# Designing an antibody Fv against a YkuS family protein

The target is a YkuS family protein from a Bacillota bacterium, possibly a single domain of it.

Target sequence: MHQAKVAVDENLTPVRSLLEQVGYQVVPISELHSADCVVVTGGADNVMGMQTTHTKATIIATPGMTAEEVVALVEDRLR

Starting Fv: VH: EVQLVESGGGLVKPGGSLKLSCAASGFTIRDWRMSWVRQTPEKRLEWVAMIYARSGLTYYPDSVKGRFTISRDNAKNTLYLQMSSLRSEDTAMYYCARVDYRRGLDYWGQGTLVTVSS VL: DIQMTQSPASQSASLGESVTITCLASQTIGDELAWYQQKPGKSPQLLIYAADNLADGVPSRFSGSGSGTKFSFKISSLQAEDFVSYYCQQQTFRSITFGGGTKLEIK

The site centers on a largely acidic helical stretch from Glu68 to Arg77, flanked by the loop residues Gly64, Met65 and Arg79. All binding outcomes here are predictions drawn from modeled complexes, and neither structures nor outcomes are measured.

Binder residues carry H: (heavy chain) or L: (light chain), and unprefixed residues belong to the target. Numbering runs sequentially along each chain. Each mutant is built on and compared with the template, the best design so far.

## 1. H:L57V

Problem: Is H:L57V harmful or helpful?

Solution: Harmful, the prediction says. In CDR-H2, H:Leu57 rests against Glu68 and Glu69, while the shorter valine meets Ala72 instead. H:Ser55 gains packing on Ala72 and a backbone hydrogen bond to Glu75, which apparently do not compensate.

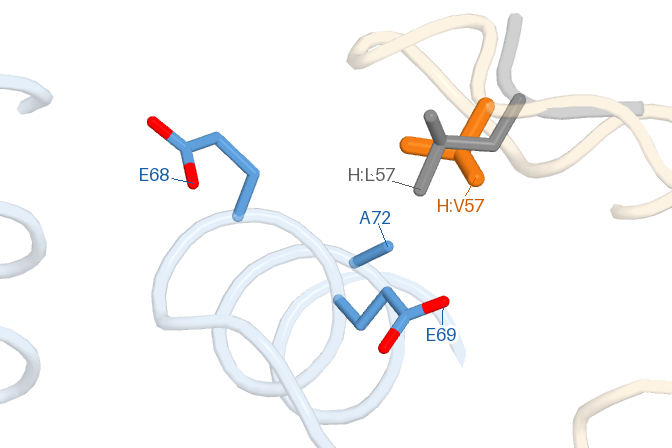
H:L57V near Glu68, Glu69 and Ala72, with the old side chain gray, the new one orange and target residues blue. Each close-up shows one of several predicted models, with close polar atoms joined by dashes; some don't hold up in repeat predictions, and the text doesn't count them.

## 2. H:L57R

Problem: Does the H:L57R mutant outperform the template?

Solution: No, it is predicted to underperform badly, and has no reliable pose. Arginine might seem suited to Glu68 and Glu69, but leucine's role there is packing, which a long, charged side chain may do poorly.

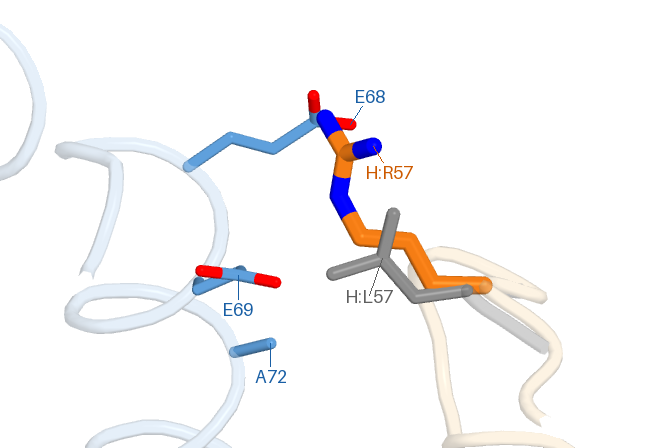
H:L57R overlaid on the template's pose, near Glu68, Glu69 and Ala72.

## 3. H:W32Y+H:L57T+L:R94K

Problem: How does binding shift, if at all, with H:W32Y+H:L57T+L:R94K?

Solution: Predicted binding shifts sharply downward, and the placement becomes uncertain. The mutant shrinks the CDR-H1 ring lying against Arg79 and makes H:57 polar. It also replaces L:Arg94 in CDR-L3, which bonds to both Glu69 and the Gly64 backbone. Any of these could be responsible.

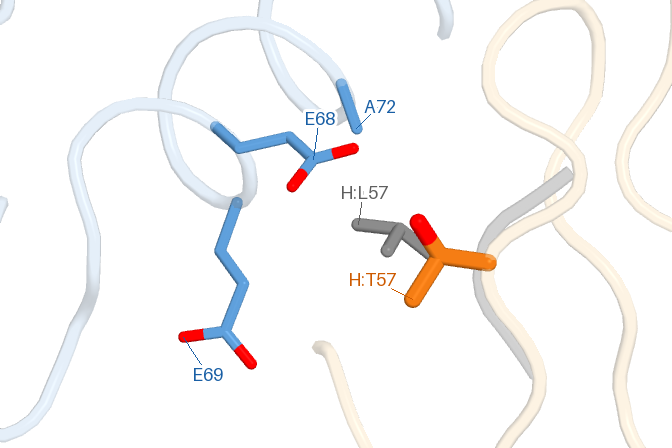
H:L57T overlaid on the template's pose, near Glu68, Glu69 and Ala72.

## 4. H:L57M

Problem: Say we engineer H:L57M into the binder. Gain, loss, or no real change?

Solution: A predicted loss, with no dependable pose. Methionine is hydrophobic but unbranched and flexible, so it may sit less firmly against Glu68 and Glu69 than leucine does.

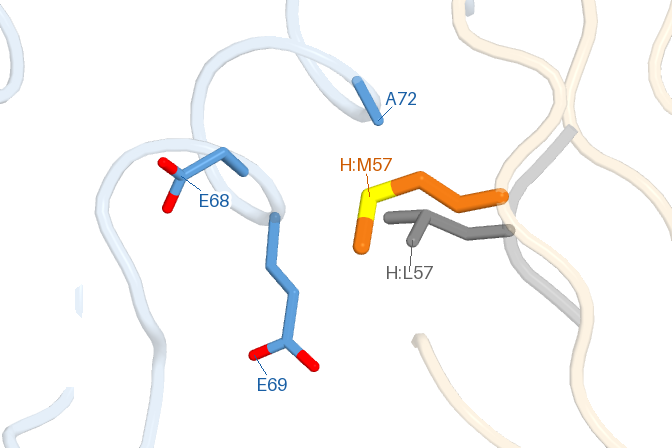
H:L57M near Glu68, Glu69 and Ala72.

## 5. H:Y52F+L:F93P+L:R94K

Problem: What would you expect from H:Y52F+L:F93P+L:R94K?

Solution: Expect much weaker binding, likely, with no settled pose. H:Tyr52 in CDR-H2 covers Ala72, Leu73 and Asp76, and loses only its hydroxyl. Proline removes the CDR-L3 ring covering Met65, Glu69 and Leu73, and lysine lacks the forked tip with which L:Arg94 reaches its partners. Their effects cannot be separated.

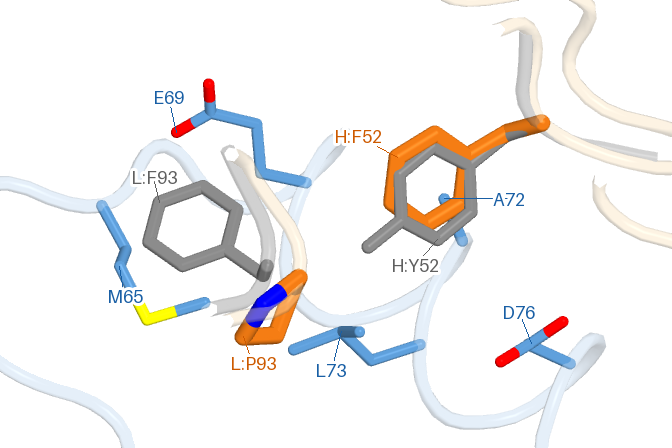
L:F93P and H:Y52F overlaid on the template's pose, near Met65, Glu69, Ala72, Leu73 and Asp76.

## 6. H:L57K+H:Y59F+H:D100L

Problem: Does H:L57K+H:Y59F+H:D100L weaken binding?

Solution: Yes, greatly in the prediction, which yields no trustworthy pose. H:57 becomes charged, and H:Tyr59 in CDR-H2 loses the hydroxyl that can hydrogen-bond to Glu69. In CDR-H3, leucine cannot reproduce the salt bridge from H:Asp100 to Arg79. Each is a plausible cost.

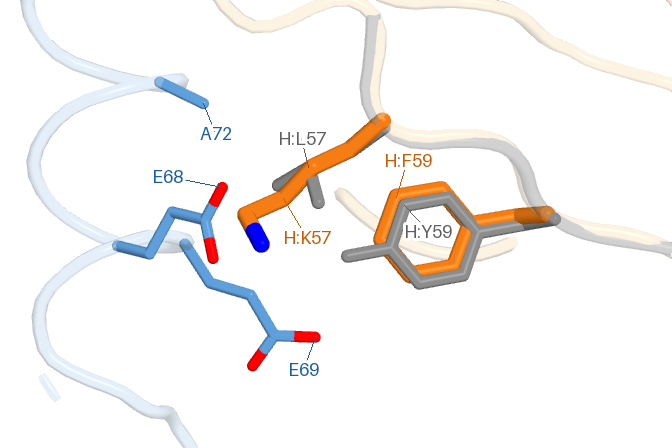
H:L57K and H:Y59F overlaid on the template's pose, near Glu68, Glu69 and Ala72.

## 7. H:R33H+H:Y59W+L:F93W

Problem: Is H:R33H+H:Y59W+L:F93W harmful or helpful?

Solution: Very harmful, by prediction, and the pose is unresolved. Histidine, shorter and mostly neutral, is unlikely to keep the salt bridge from H:Arg33 in CDR-H1 to Asp76. The tryptophans may also crowd Glu69, though no substitution is tested separately.

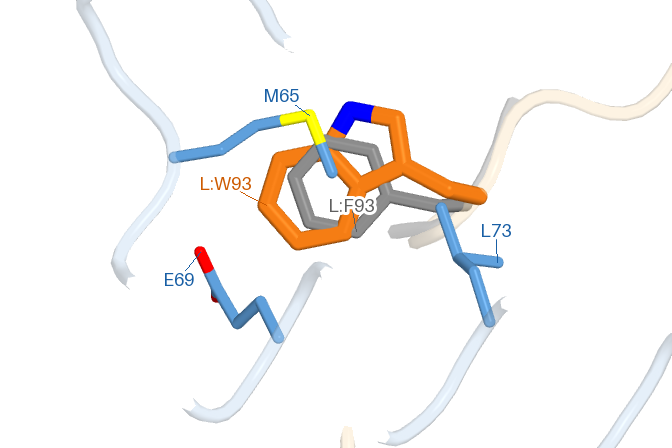
L:F93W overlaid on the template's pose, near Met65, Glu69 and Leu73.

## 8. H:A53P

Problem: Does the H:A53P mutant outperform the template?

Solution: Yes, it is predicted to outperform, and it becomes the template. H:Ala53 in CDR-H2 has no lasting contact, whereas proline presses against Glu75 and Asp76. H:Arg54 now leans on Glu75, and H:Ser55 hydrogen-bonds to it through backbone and side chain. Proline's ring may both fill space and hold the loop in a suitable shape.

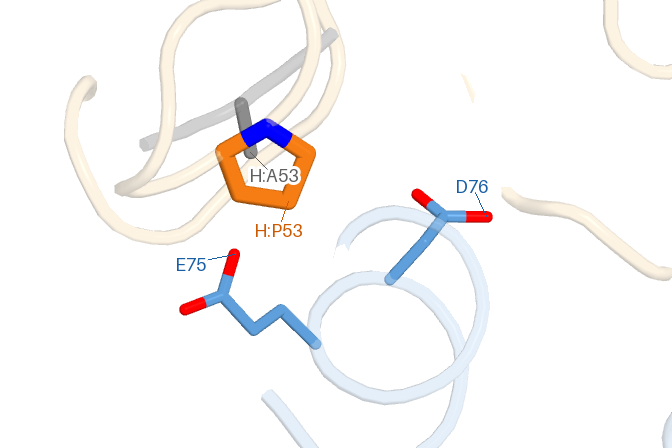
H:A53P near Glu75 and Asp76.

## 9. H:D31E

Problem: How does binding shift, if at all, with H:D31E?

Solution: It hardly shifts in the model. Both acids at this CDR-H1 position merely graze Arg79, so the extra length seems to add nothing. The template stays.

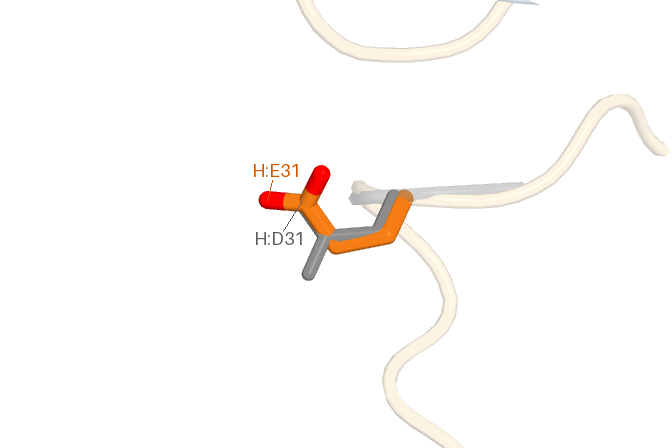
H:D31E, with no target residue close enough to draw.

## 10. L:F93Q

Problem: Say we introduce L:F93Q. Gain, loss, or no real change?

Solution: A large predicted loss, leaving the pose in doubt. In this template, L:Phe93 lies against Glu69 and Leu73. Polar, flexible glutamine is probably poor cover for the hydrophobic Leu73.

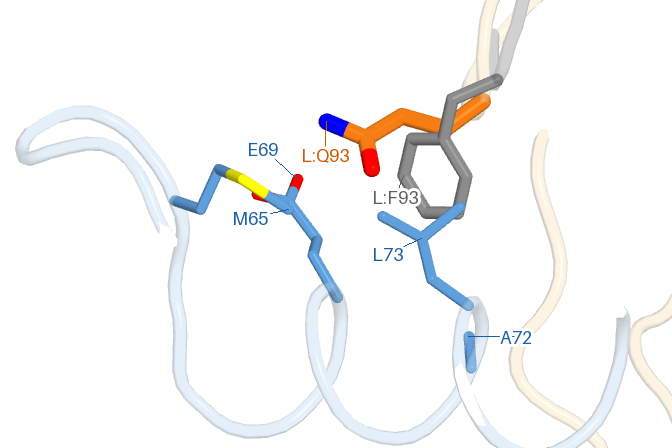
L:F93Q near Met65, Glu69, Ala72 and Leu73.

## 11. H:P53G+H:S55I+L:G30N

Problem: What would you expect from H:P53G+H:S55I+L:G30N?

Solution: Expect weaker binding, likely. Glycine gives up proline's packing and only brushes Glu75. H:Ile55 trades serine's side-chain hydrogen bond for packing on Glu68, Val71, Ala72 and Glu75, keeping the backbone bond. L:30 in CDR-L1 stays out of contact.

H:Asp31 and H:Arg54 gain backbone bonds to Arg79 and Glu75 respectively, but H:Asp100 loses its salt bridge and H:Arg33 its packing on Asp76. A looser CDR-H2 could explain this, though no substitution is isolated.

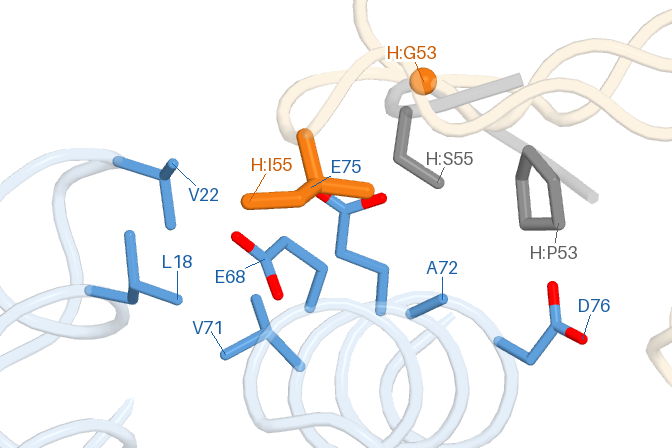
H:S55I and H:P53G near Leu18, Val22, Glu68, Val71, Ala72, Glu75 and Asp76.

## 12. H:D100T

Problem: Does H:D100T weaken binding?

Solution: Yes, severely in the prediction. Neutral threonine forfeits the salt bridge to Arg79 and finds no stable partner. H:Arg33 and H:Pro53 stop packing on Asp76, and H:Ser55 loses its side-chain bond to Glu75. H:Asp31 gains a backbone bond to Arg79 and H:Leu57 reaches Glu68, apparently too little in return. The salt bridge may steady the wider interface.

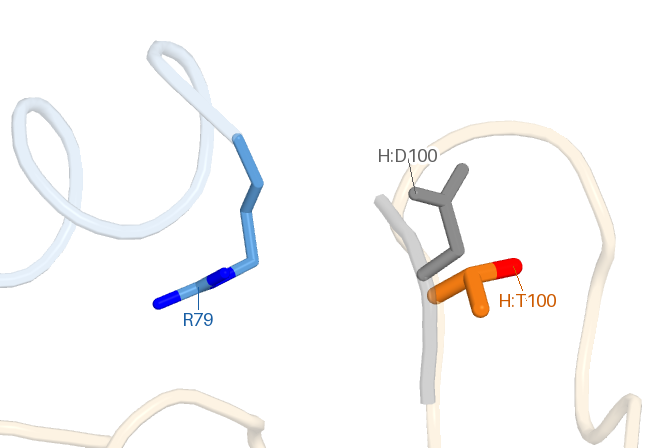
H:D100T near Arg79.

## 13. H:Y59R

Problem: Is H:Y59R harmful or helpful?

Solution: Neither, the prediction suggests. Arginine replaces tyrosine's hydrogen bond to Glu69 with packing and a salt bridge to the same residue. The exchange appears even, and the template keeps tyrosine.

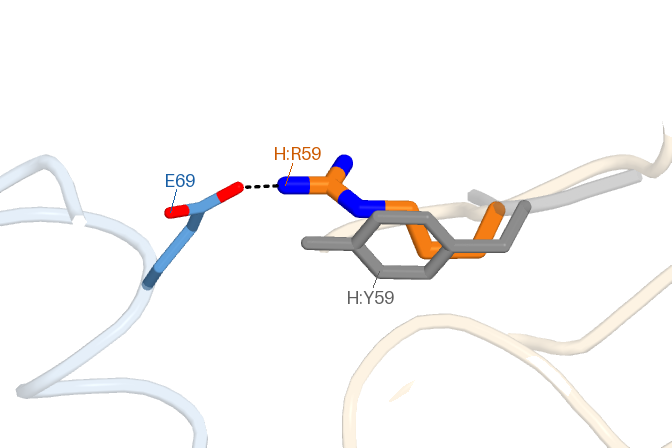
H:Y59R near Glu69.

## 14. L:R94H

Problem: Does the L:R94H mutant outperform the template?

Solution: No, it is predicted to fall far short, without a credible pose. Histidine probably lacks the reach and charge to pair with Glu69 while hydrogen-bonding to the Gly64 backbone, as arginine does.

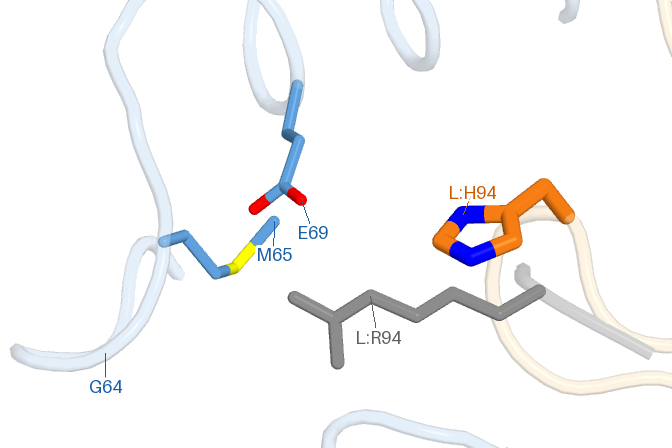
L:R94H near Gly64, Met65 and Glu69.

## 15. H:L57V+H:D100Q+H:Y101S

Problem: How does binding shift, if at all, with H:L57V+H:D100Q+H:Y101S?

Solution: Predicted binding shifts steeply downward, and no firm pose emerges. Valine shortens H:Leu57, which now rests on Glu69 and Ala72. In CDR-H3, glutamine removes the charge facing Arg79, and serine removes the ring lying against Arg77. The lost charge is a likely contributor, given H:D100T, but is not isolated here.

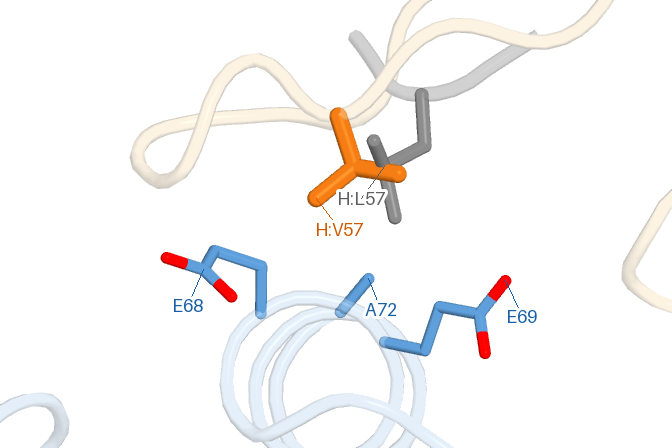
H:L57V near Glu68, Glu69 and Ala72.

## 16. H:D31S+H:Y52K+L:D31L

Problem: Say we build H:D31S+H:Y52K+L:D31L. Gain, loss, or no real change?

Solution: A heavy predicted loss, with an uncertain pose. H:Asp31 only skims Arg79, and L:Asp31 in CDR-L1 has no persistent contact. That makes the loss of the H:Tyr52 ring over Ala72, Leu73 and Asp76 the leading suspect, though an unproven one.

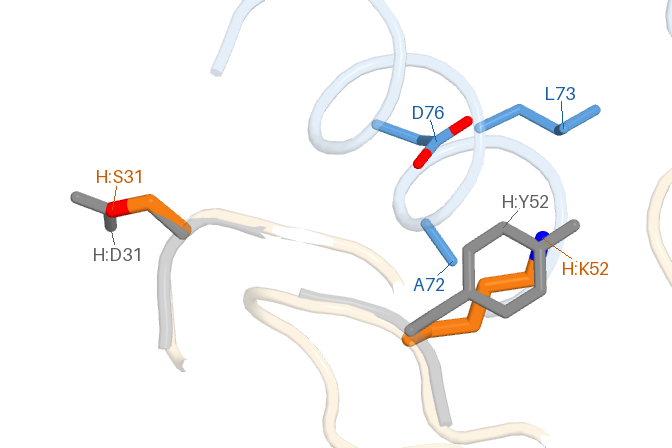
H:Y52K and H:D31S overlaid on the template's pose, near Ala72, Leu73 and Asp76.

## 17. H:D100E

Problem: What would you expect from H:D100E?

Solution: Expect far weaker binding, likely, and no well-defined pose. Glutamate keeps the negative charge but adds one carbon. Pairing with Arg79, or the shape of CDR-H3, therefore seems to depend on aspartate's length as well as its charge.

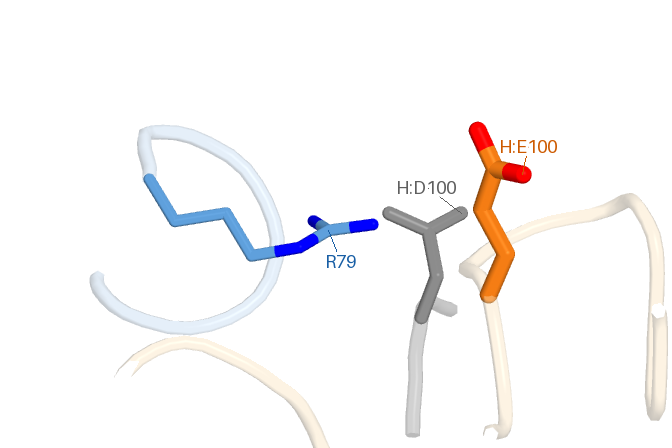
H:D100E near Arg79.

## 18. H:S55I+H:L57V+H:R103Y

Problem: Does H:S55I+H:L57V+H:R103Y weaken binding?

Solution: No, it is predicted to strengthen binding, and the mutant becomes the template. H:Ile55 gives up serine's side-chain bond to Glu75 but keeps the backbone bond, and packs against Leu18, Glu68, Val71, Ala72 and Glu75. H:Val57 adds Glu68 to leucine's contacts with Glu69 and Ala72. H:103 in CDR-H3 stays out of steady contact, so contacts reveal no role for it.

Isoleucine and valine each appeared in weaker mutants earlier. They may fit better together with H:Pro53 in place, but no single substitution can take the credit.

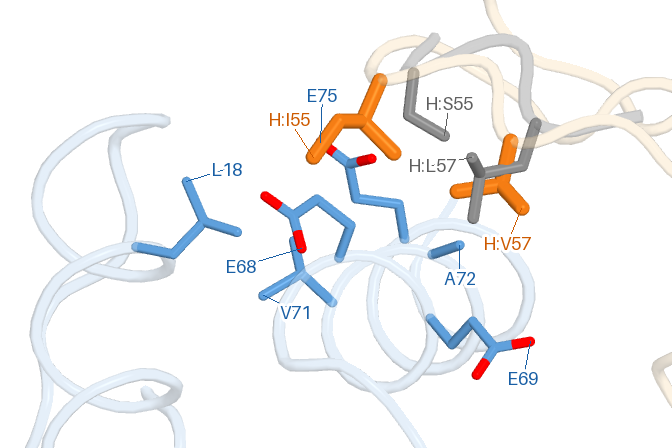
H:S55I and H:L57V near Leu18, Glu68, Glu69, Val71, Ala72 and Glu75.

## What this target wants

The best design overall carries H:A53P+H:S55I+H:L57V+H:R103Y. It is predicted to bind far better than the starting Fv, with a confidently modeled interface.

Final Fv: VH: EVQLVESGGGLVKPGGSLKLSCAASGFTIRDWRMSWVRQTPEKRLEWVAMIYPRIGVTYYPDSVKGRFTISRDNAKNTLYLQMSSLRSEDTAMYYCARVDYRYGLDYWGQGTLVTVSS VL: DIQMTQSPASQSASLGESVTITCLASQTIGDELAWYQQKPGKSPQLLIYAADNLADGVPSRFSGSGSGTKFSFKISSLQAEDFVSYYCQQQTFRSITFGGGTKLEIK

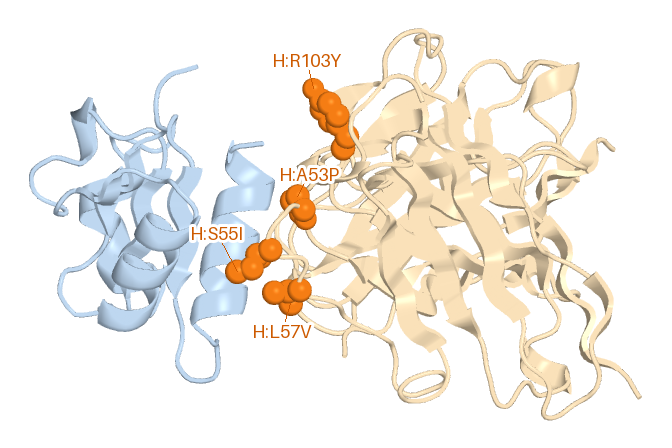
The final complex, with the target pale blue, the binder pale orange and side chains that differ from the start as orange spheres.

The predictions favor precisely placed charges: aspartate at H:100 for Arg79, and arginine at L:94 for Glu69 and Gly64. H:Arg33 pairs with Asp76, although it is never changed alone. At H:59, tyrosine and arginine serve Glu69 about equally.

They also favor aromatic cover, most clearly L:Phe93 over Leu73. H:Tyr52 on the helix, H:Trp32 on Arg79 and H:Tyr101 on Arg77 are retained too, on weaker evidence from combined mutants. CDR-H2 does best with proline at H:53 and, in combination, isoleucine at H:55 and valine at H:57, which cover the patch around Leu18, Val71 and Ala72.

The predictions argue against long or charged side chains at H:57, glutamine at L:93, histidine at L:94, and even a conservative replacement of H:Asp100.